A phenylalanine at the end of a helix marks this site on the small subunit of acetolactate synthase from Thermotogota. Nonpolar side chains lie near it, with charged and polar groups around them. The binder is a helical minibinder of 65 residues.

Target sequence: MTDQIREHLVSMLVHNKPGVMRKVANLFARRGFNISSITVGESETPGLSRLVIMVKGDDKTIEQIEKQAYKLVEVVKVTPIDPLPENRVEREMALIKVRFDEDKQEIFQLVEIFRGKIIDVSREGAIIEITGARSKVEAFINLLPQKQVEEIARTGIVAMNRWNVKEGEGF

Starting binder: SNPKEAAQILIDKLARNGNLSPEERVEVFVEAFKLLGMSDDEIIEIVLDLMGDDATVEQIREFLQ

In silico complex, binder last:
């Protein structure tokens, strides 16, 4: 049996205490999990933070992450995010500073097509906000003239499972 | 030419032709994103985002085959 390496998303609800991020990072490093993204913010419950972690690994990686994460007393709940895009919501925001060249109208048209926003503009260039799934953000960046891209700042990924499994049943 | 340049030409076509029907817009998006090397699942996700209420998963899958 050969397991393919893929990216997995996991949501973790943790106590908001000093050192919790270090403990989570050390756990993942010690187990060799290849983390490509971590986001953290306050959760719906006071005193708890939510981490969304993207990790590269095989199909057993999710099971290993859950098992290891629950060994930390600060971890309250681990929720794997469904790999199918129709079963999850995934968002990232990027700010992209672009320098204008001879024809800035192509950049503005691309922003409009991707439903982005011009946050700042000057004679020299613009700052663009793009929000969506990682694939949308990456497609937008890929289509920009790369020599004109001055700076990119990305938030990382937040994600949750969709309500679609709750139709009458509450999955 | 290379797939990225071909995808850029297709996206420029969307920008220059405001008279494309929703189905035509989906077709162009799907073709462009295939050229960028995106998976079927990624293409469905982004095209739904960009088209809003003007596209369904079923319509997008028809162009993916």
């Amino acid at each position: 049996m050969t397991d393919q390496i893929r990216e997995h998303l996991v949501s973790m609800l943790v106590h908001n205490k000093p050192g919790v991020m270090r403990k989570v990072a050390n756990l993942f490093a010690r187990r060799g999990f290849n983390i490509s993204s971590i986001t953290v913010g306050e959760s719906e419950t006071p005193g708890l933070s939510r981490l969304v972690i993207m990790v590269k690994g095989d199909d057993k990686t999710i099971e290993q992450i859950e098992k290891q994460a629950y060994k930390l007393v600060e971890v309250v709940k681990v929720t794997p995010i469904d790999p199918l895009p129709e079963n999850r919501v995934e968002r990232e925001m990027a700010l992209i500073k672009v320098r204008f060249d001879e024809d800035k109208q192509e950049i503005f048209q691309l922003v409009e097509i991707f439903r982005g926003k011009i946050i700042d503009v000057s004679r020299e260039g613009a700052i663009i906000e793009i929000t969506g799934a990682r694939s949308k953000v990456e497609a937008f960046i890929n289509l920009l003239p790369q020599k004109q891209v001055e700076e990119i700042a990305r938030t990382g990924i937040v994600a949750m499972n969709r309500w679609n499994v709750k139709e009458g049943e509450g999955f | 030419s290379n797939p990225k340049e071909a995808a850029q030409i297709l996206i420029d076509k969307l920008a220059r032709n405001g008279n494309l029907s929703p189905e035509e817009r989906v077709e162009v998006f799907v073709e462009a994103f295939k050229l960028l090397g995106m998976s079927d699942d990624e293409i469905i996700e982004i095209v739904l985002d960009l088209m809003g209420d003007d596209a369904t998963v079923e319509q997008i899958r028809e162009f993916l085959q």

All structures and binding effects described here come from calculation, not from experiment. At the outset, the binder's first two helices face the target's Ile113, Phe114 and Leu143, while its third runs past the target's Pro85, Ser135 and Lys136. Each step makes one or two replacements in the parent sequence, meaning the best design so far, and is judged against it.

The first step is Leu50Ile, and predicted binding is reduced. In the binder's third helix, leucine lies against both Phe114 and Lys136 of the target. Isoleucine keeps only the phenylalanine, although binder Gln8 gains contact with target Leu143. The two side chains are isomers, so shape probably matters: branching nearer the backbone may shorten the useful reach.

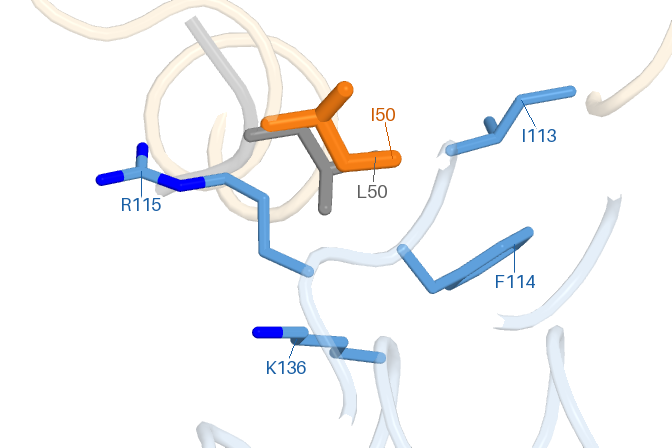
Leu50Ile beside target Phe114 and Lys136, with the old side chain gray, the new one orange and target residues blue. Dashes in these pictures mark polar contacts in a single prediction; the text goes by what most predictions agree on, which may be fewer bonds.

Phe29Ile with Leu50Gln is strongly disfavored by the calculation. Phe29, in the second helix, normally covers target Ile113, and Leu50 covers target Phe114. The variant cannot be placed reliably. Shrinking one nonpolar side chain and making another polar could each erode the interface, and their effects cannot be separated.

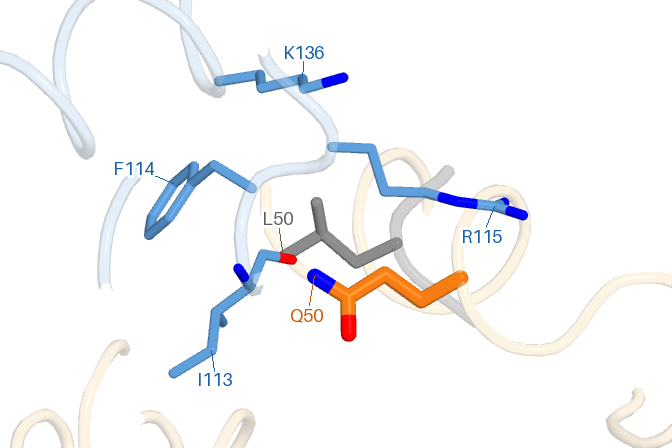
Leu50Gln near target Phe114 and Lys136, with the variant laid onto the earlier pose.

For Glu45Gly, the predicted effect is negative. This third-helix glutamate rests against the target's Pro85 and Ala133, whereas glycine only grazes Pro85. Removing a negative charge near target Glu90 might seem helpful, but lost contact and glycine's poor helix propensity probably outweigh any relief.

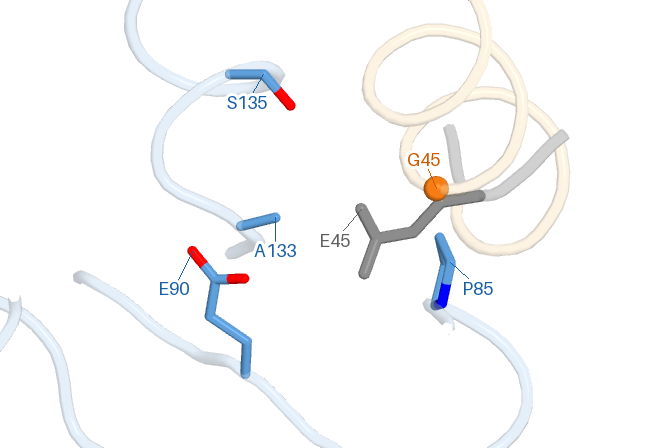
Glu45Gly among target Pro85, Glu90, Ala133 and Ser135.

Reversing that charge with Glu45Lys also lowers predicted affinity, and the binder's position becomes uncertain. Lysine could in principle pair with target Glu90, but the target's Arg88 is nearby too and may repel it. A single neighbor is a poor guide to the charge a position needs.

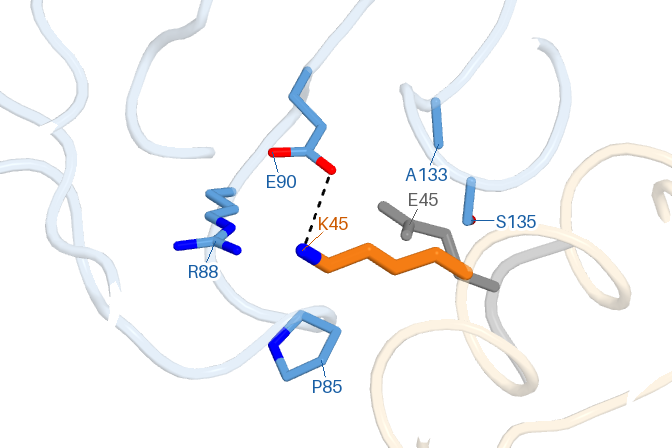
Glu45Lys near target Pro85, Arg88 and Glu90.

The design carrying Asp12Thr and Gly52Leu is predicted to bind more weakly. In the first helix, threonine removes a like charge near target Glu106 and just brushes Gln109. Leucine turns a marginal loop contact with target Arg115 into a fuller one, and binder Leu14 gains target Ile113. These contacts do not explain the decline. The loop may need glycine's flexibility, but neither replacement is tested alone.

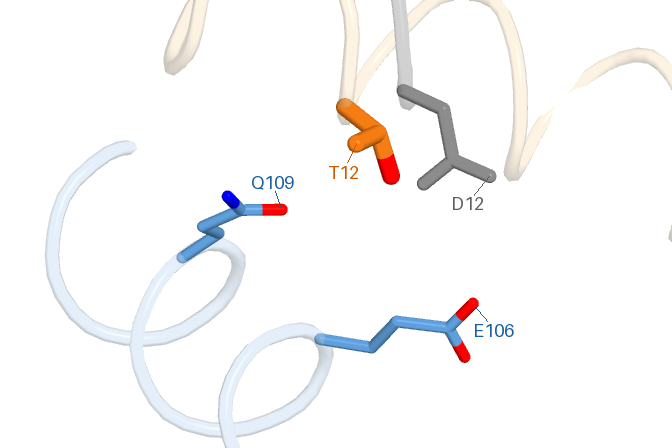
Asp12Thr beside target Glu106 and Gln109.

With Phe29Ala and Glu42Asp, predicted binding is greatly reduced. Alanine removes the ring that meets target Ile113, aspartate shortens a third-helix side chain lying along target Ser135, and no dependable arrangement emerges. Both variants lacking Phe29 fare badly, which suggests that the ring matters, though each carries another replacement.

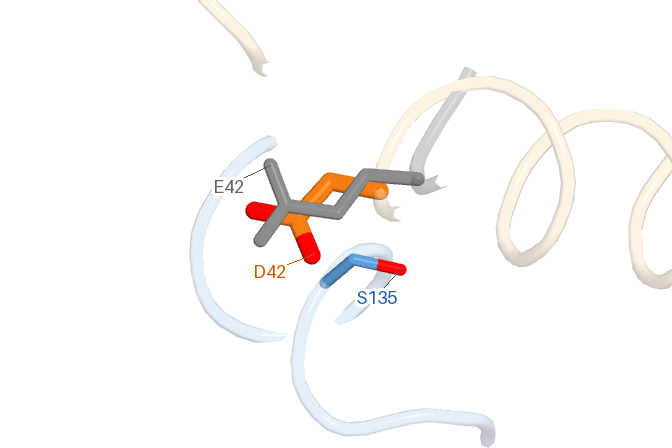
Glu42Asp next to target Ser135.

Ala7Asp is disfavored by the calculation. The alanine, in the first helix, makes only faint contact with target Leu143, yet with aspartate the model no longer settles on a clear complex. A carboxylate is costly to strip of water, and a leucine neighbor would offer little in return.

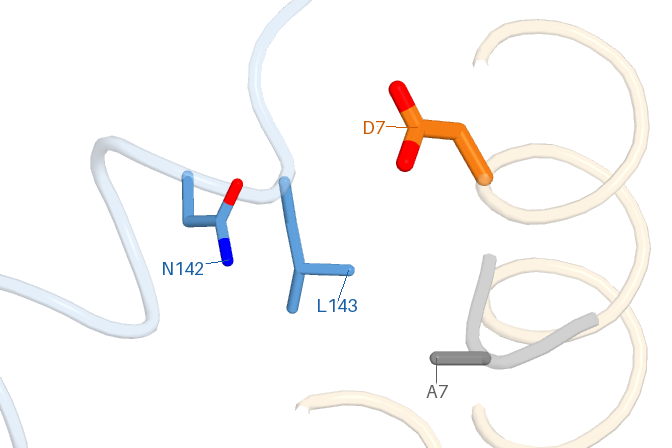
Ala7Asp near target Asn142 and Leu143, with the variant laid onto the earlier pose.

Next door, Gln8Ser leaves predicted binding essentially unchanged. Glutamine forms a hydrogen bond to the backbone of target Leu143, which the shorter serine scarcely reaches. The bond apparently adds little, perhaps because water can take its place. The parent sequence is retained.

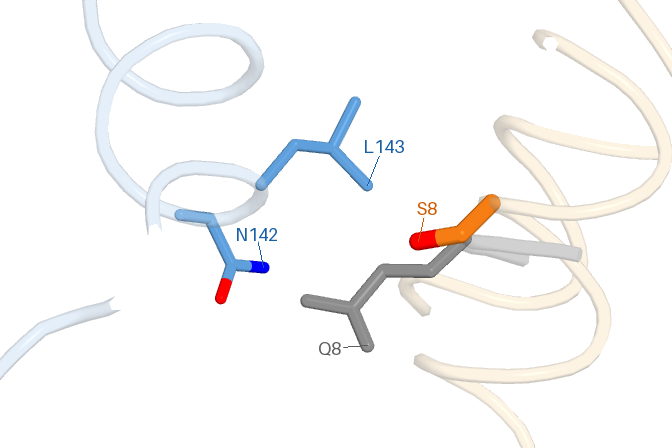
Gln8Ser beside target Asn142 and Leu143.

The predicted effect of Phe33Tyr together with Asp49Glu is strongly negative. Phe33, in the second helix, contacts target Phe114. Asp49, in the third, forms a salt bridge with target Lys136 and uses its backbone to bond to target Arg115. The variant has no trustworthy placement. Both replacements look conservative, but an added hydroxyl or a longer acid could each upset a close fit.

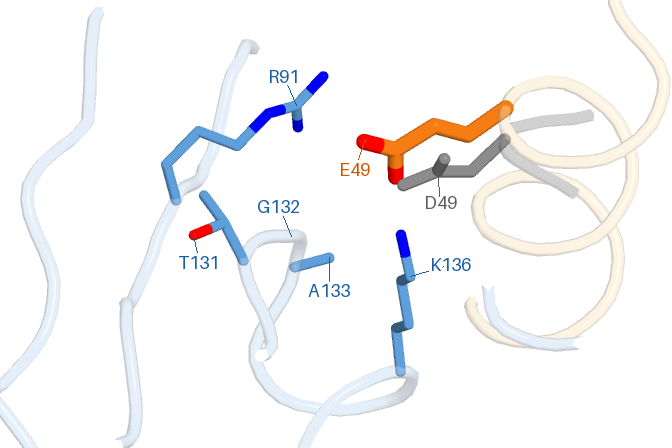
Asp49Glu near target Arg91, Ala133 and Lys136, with the variant laid onto the earlier pose.

For Ile46Ala, predicted binding is improved. Isoleucine in the third helix contacts target Lys136. Alanine keeps that contact, adds target Ser135 and forms a hydrogen bond to it through its own backbone. Binder Phe33 and Leu36 now meet target Ala139 and Leu14 meets target Ile113, while Glu45 loses target Ala133. The smaller side chain seems to let the surfaces settle closer together. This design becomes the parent sequence.

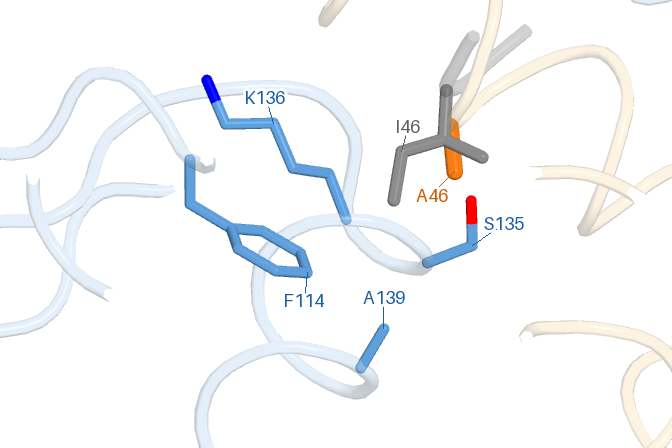
Ile46Ala among target Phe114, Ser135, Lys136 and Ala139.

On this background, Glu45His gives lower predicted affinity. The glutamate now forms a salt bridge with target Arg88, besides touching Pro85 and Glu90. Histidine contacts Pro85 and Arg88 without the salt bridge, and binder Asp41 loses target Pro85. Since glycine, lysine and histidine all fall short, the acid appears worth keeping despite the like charge nearby.

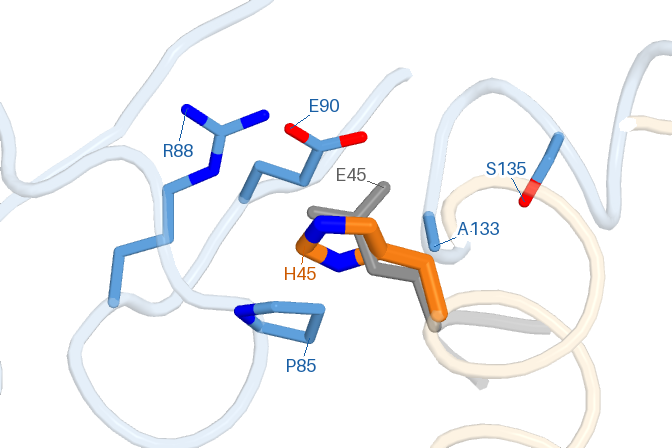
Glu45His near target Pro85, Arg88 and Glu90.

The Ala46Ser variant is predicted to bind much more weakly. Serine makes hydrogen bonds to target Ser135 and the backbone of Lys136, but gives up alanine's backbone bond and snug contact with Ser135. Binder Lys4 also loses a bond to the backbone of target Leu144. The new bonds may fail to repay the cost of confining a hydroxyl, and serine supports a helix less well than alanine.

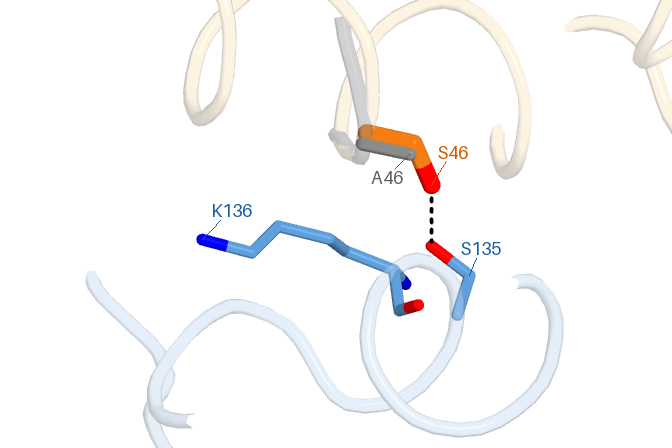
Ala46Ser beside target Ser135 and Lys136.

Ala46Arg likewise has a large negative predicted effect. Where alanine nestles against the target's Ser135 and Lys136, arginine brings bulk and a like charge, and no convincing complex results. Taken together, isoleucine, alanine, serine and arginine suggest that this position needs something both small and nonpolar.

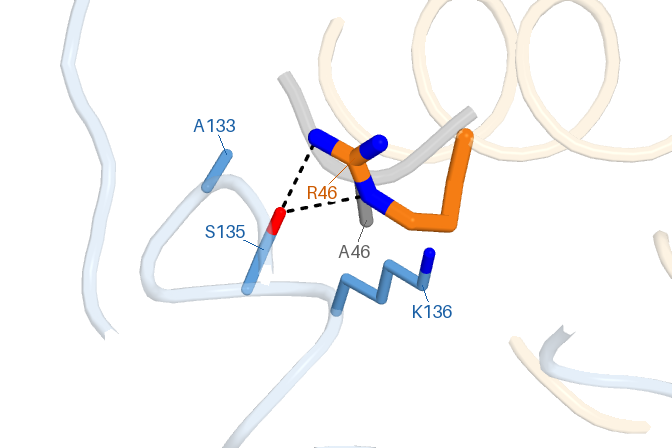
Ala46Arg near target Ala133, Ser135 and Lys136.

Combining Leu14Tyr and Glu42Lys makes predicted affinity far lower. In the parent sequence, Leu14 of the first helix touches target Ile113, and Glu42 lies along target Ser135, bonding to it through the backbone. The variant's placement is unresolved. The larger ring may crowd its neighbors, or the lysine may be repelled by target Arg134; this step cannot say which.

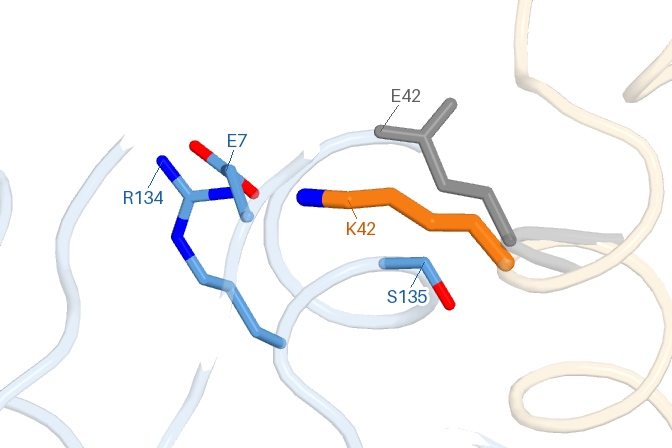
Glu42Lys near target Arg134 and Ser135, with the variant laid onto the earlier pose.

Lys4Arg with Ile11Thr, both in the first helix, is strongly favored by the calculation. Lysine touches target Leu143 and bonds to the backbones of Asn142 and Leu144. Arginine instead forms a salt bridge with target Glu106 and bonds to the Leu143 backbone, a double role that suits its broad guanidinium group. Isoleucine only skims the target's Leu110, Ile113 and Leu143, whereas the smaller threonine sits against Gln109 and Leu110.

The rest of the interface shifts as well. Binder Leu10 gains target Leu110, and Glu45 gains target Ala133 and a bond to the Ser135 backbone. Binder Gln8 loses its hydrogen bond, while Ala15 and Asp41 ease away from the target's Ile113 and Pro85, respectively. Neither replacement can be credited alone, and both enter the parent sequence.

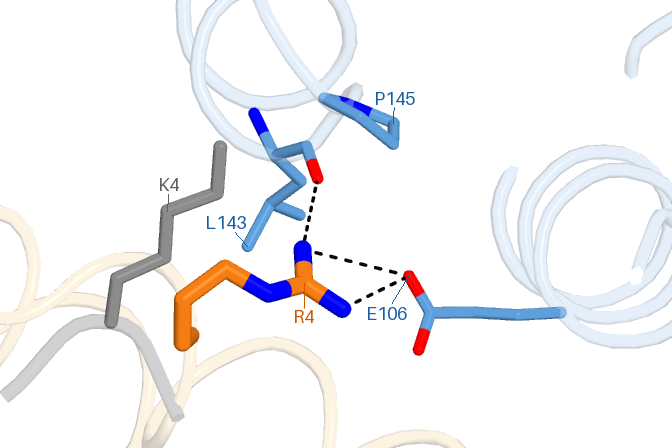
Lys4Arg near target Glu106, Leu143 and Pro145, with the old binder laid onto the new pose.

After Glu42Leu, predicted binding is about the same. Leucine lies along target Ser135 as glutamate does, and the bond from the binder's backbone persists. The negative charge here seems dispensable. The parent sequence keeps its glutamate.

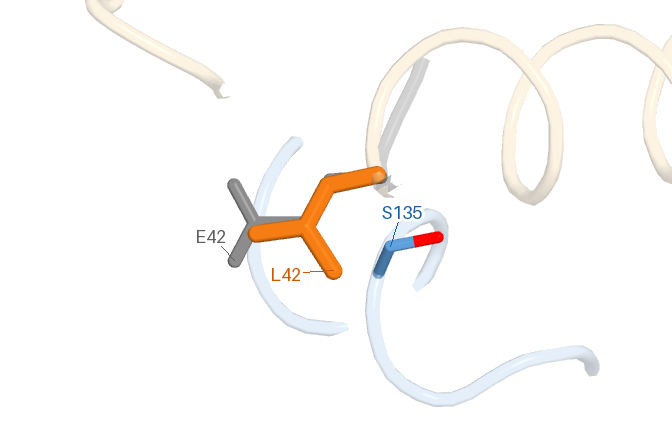
Glu42Leu against target Ser135.

The predicted effect of Leu14Ile plus Asp41Asn is roughly neutral. Isoleucine preserves the contact with target Ile113, and asparagine, in the third helix, meets target Pro85 more fully than aspartate does. However, binder Leu10 loses target Leu110, and Glu45 loses target Ala133 and its bond to the Ser135 backbone. Gains and losses may cancel, and the pair is not adopted.

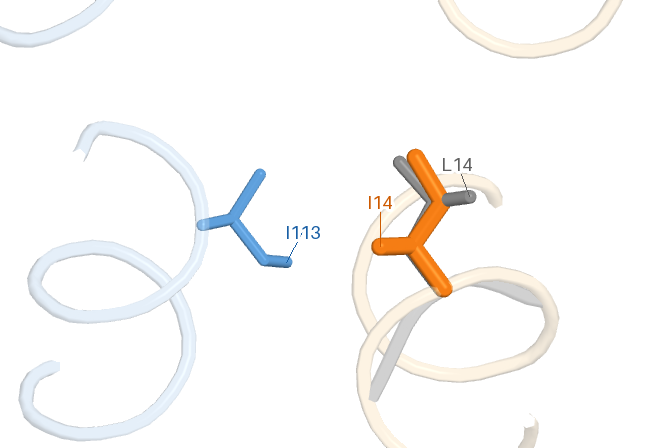
Leu14Ile against target Ile113.

Glu42Met is neither favored nor disfavored by the calculation. Methionine makes only glancing contact with target Ser135, and the backbone bonds to that serine from binder positions 42 and 46 disappear. The parent sequence stands, but those bonds evidently are not essential in the model.

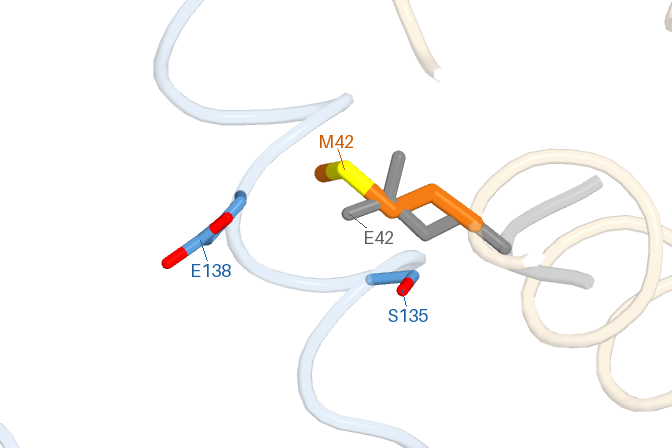
Glu42Met near target Ser135 and Glu138.

With Arg16Lys and Asp41Asn, predicted affinity shows no real change. Arginine in the first helix hardly reaches target Gln109, and lysine holds no lasting contact. Asparagine again leans on target Pro85, while binder Glu45 loses its bonds to target Ser135 and Asp49 loses a salt bridge to target Arg91. The contacts do not show why these losses cost so little. Neither replacement is carried forward.

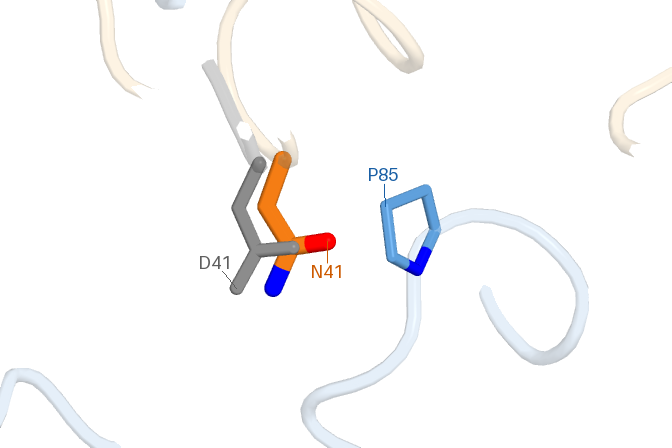
Asp41Asn beside target Pro85.

The best design overall carries Lys4Arg, Ile11Thr and Ile46Ala. It is predicted to bind far more tightly than the starting binder, and its interface is modelled with confidence.

Final binder: SNPREAAQILTDKLARNGNLSPEERVEVFVEAFKLLGMSDDEIIEAVLDLMGDDATVEQIREFLQ

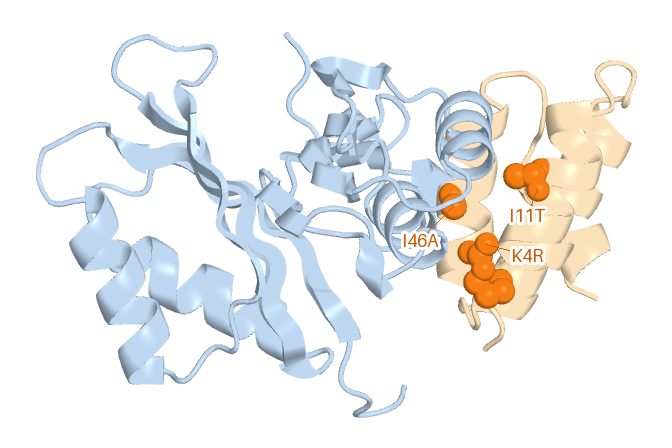
The final complex, with the target pale blue, the binder pale orange and side chains that differ from the start as orange spheres.

For this target, the predictions favor a nonpolar binder face made of Leu10, Leu14, Phe29, Phe33, Leu36 and Leu50, covering the target's Leu110, Ile113, Phe114, Ala139 and Leu143. Leucine is preferred to isoleucine at position 50, while the evidence for the two phenylalanines comes only from paired replacements. Facing the target's Ser135 and Lys136, binder position 46 does best with the small, nonpolar alanine.

Around that face, the predictions favor matched charges: binder Glu45 with target Arg88, Asp49 with target Arg91 and Lys136, and Arg4 with target Glu106, the last accompanied by Thr11 against the target's Gln109 and Leu110. Binder positions 8, 16 and 41 appear more permissive, and position 42 accepts leucine or methionine. The calculations advise against aspartate at position 7, against giving up the glutamate at 45, and against bulk or a hydroxyl at 46.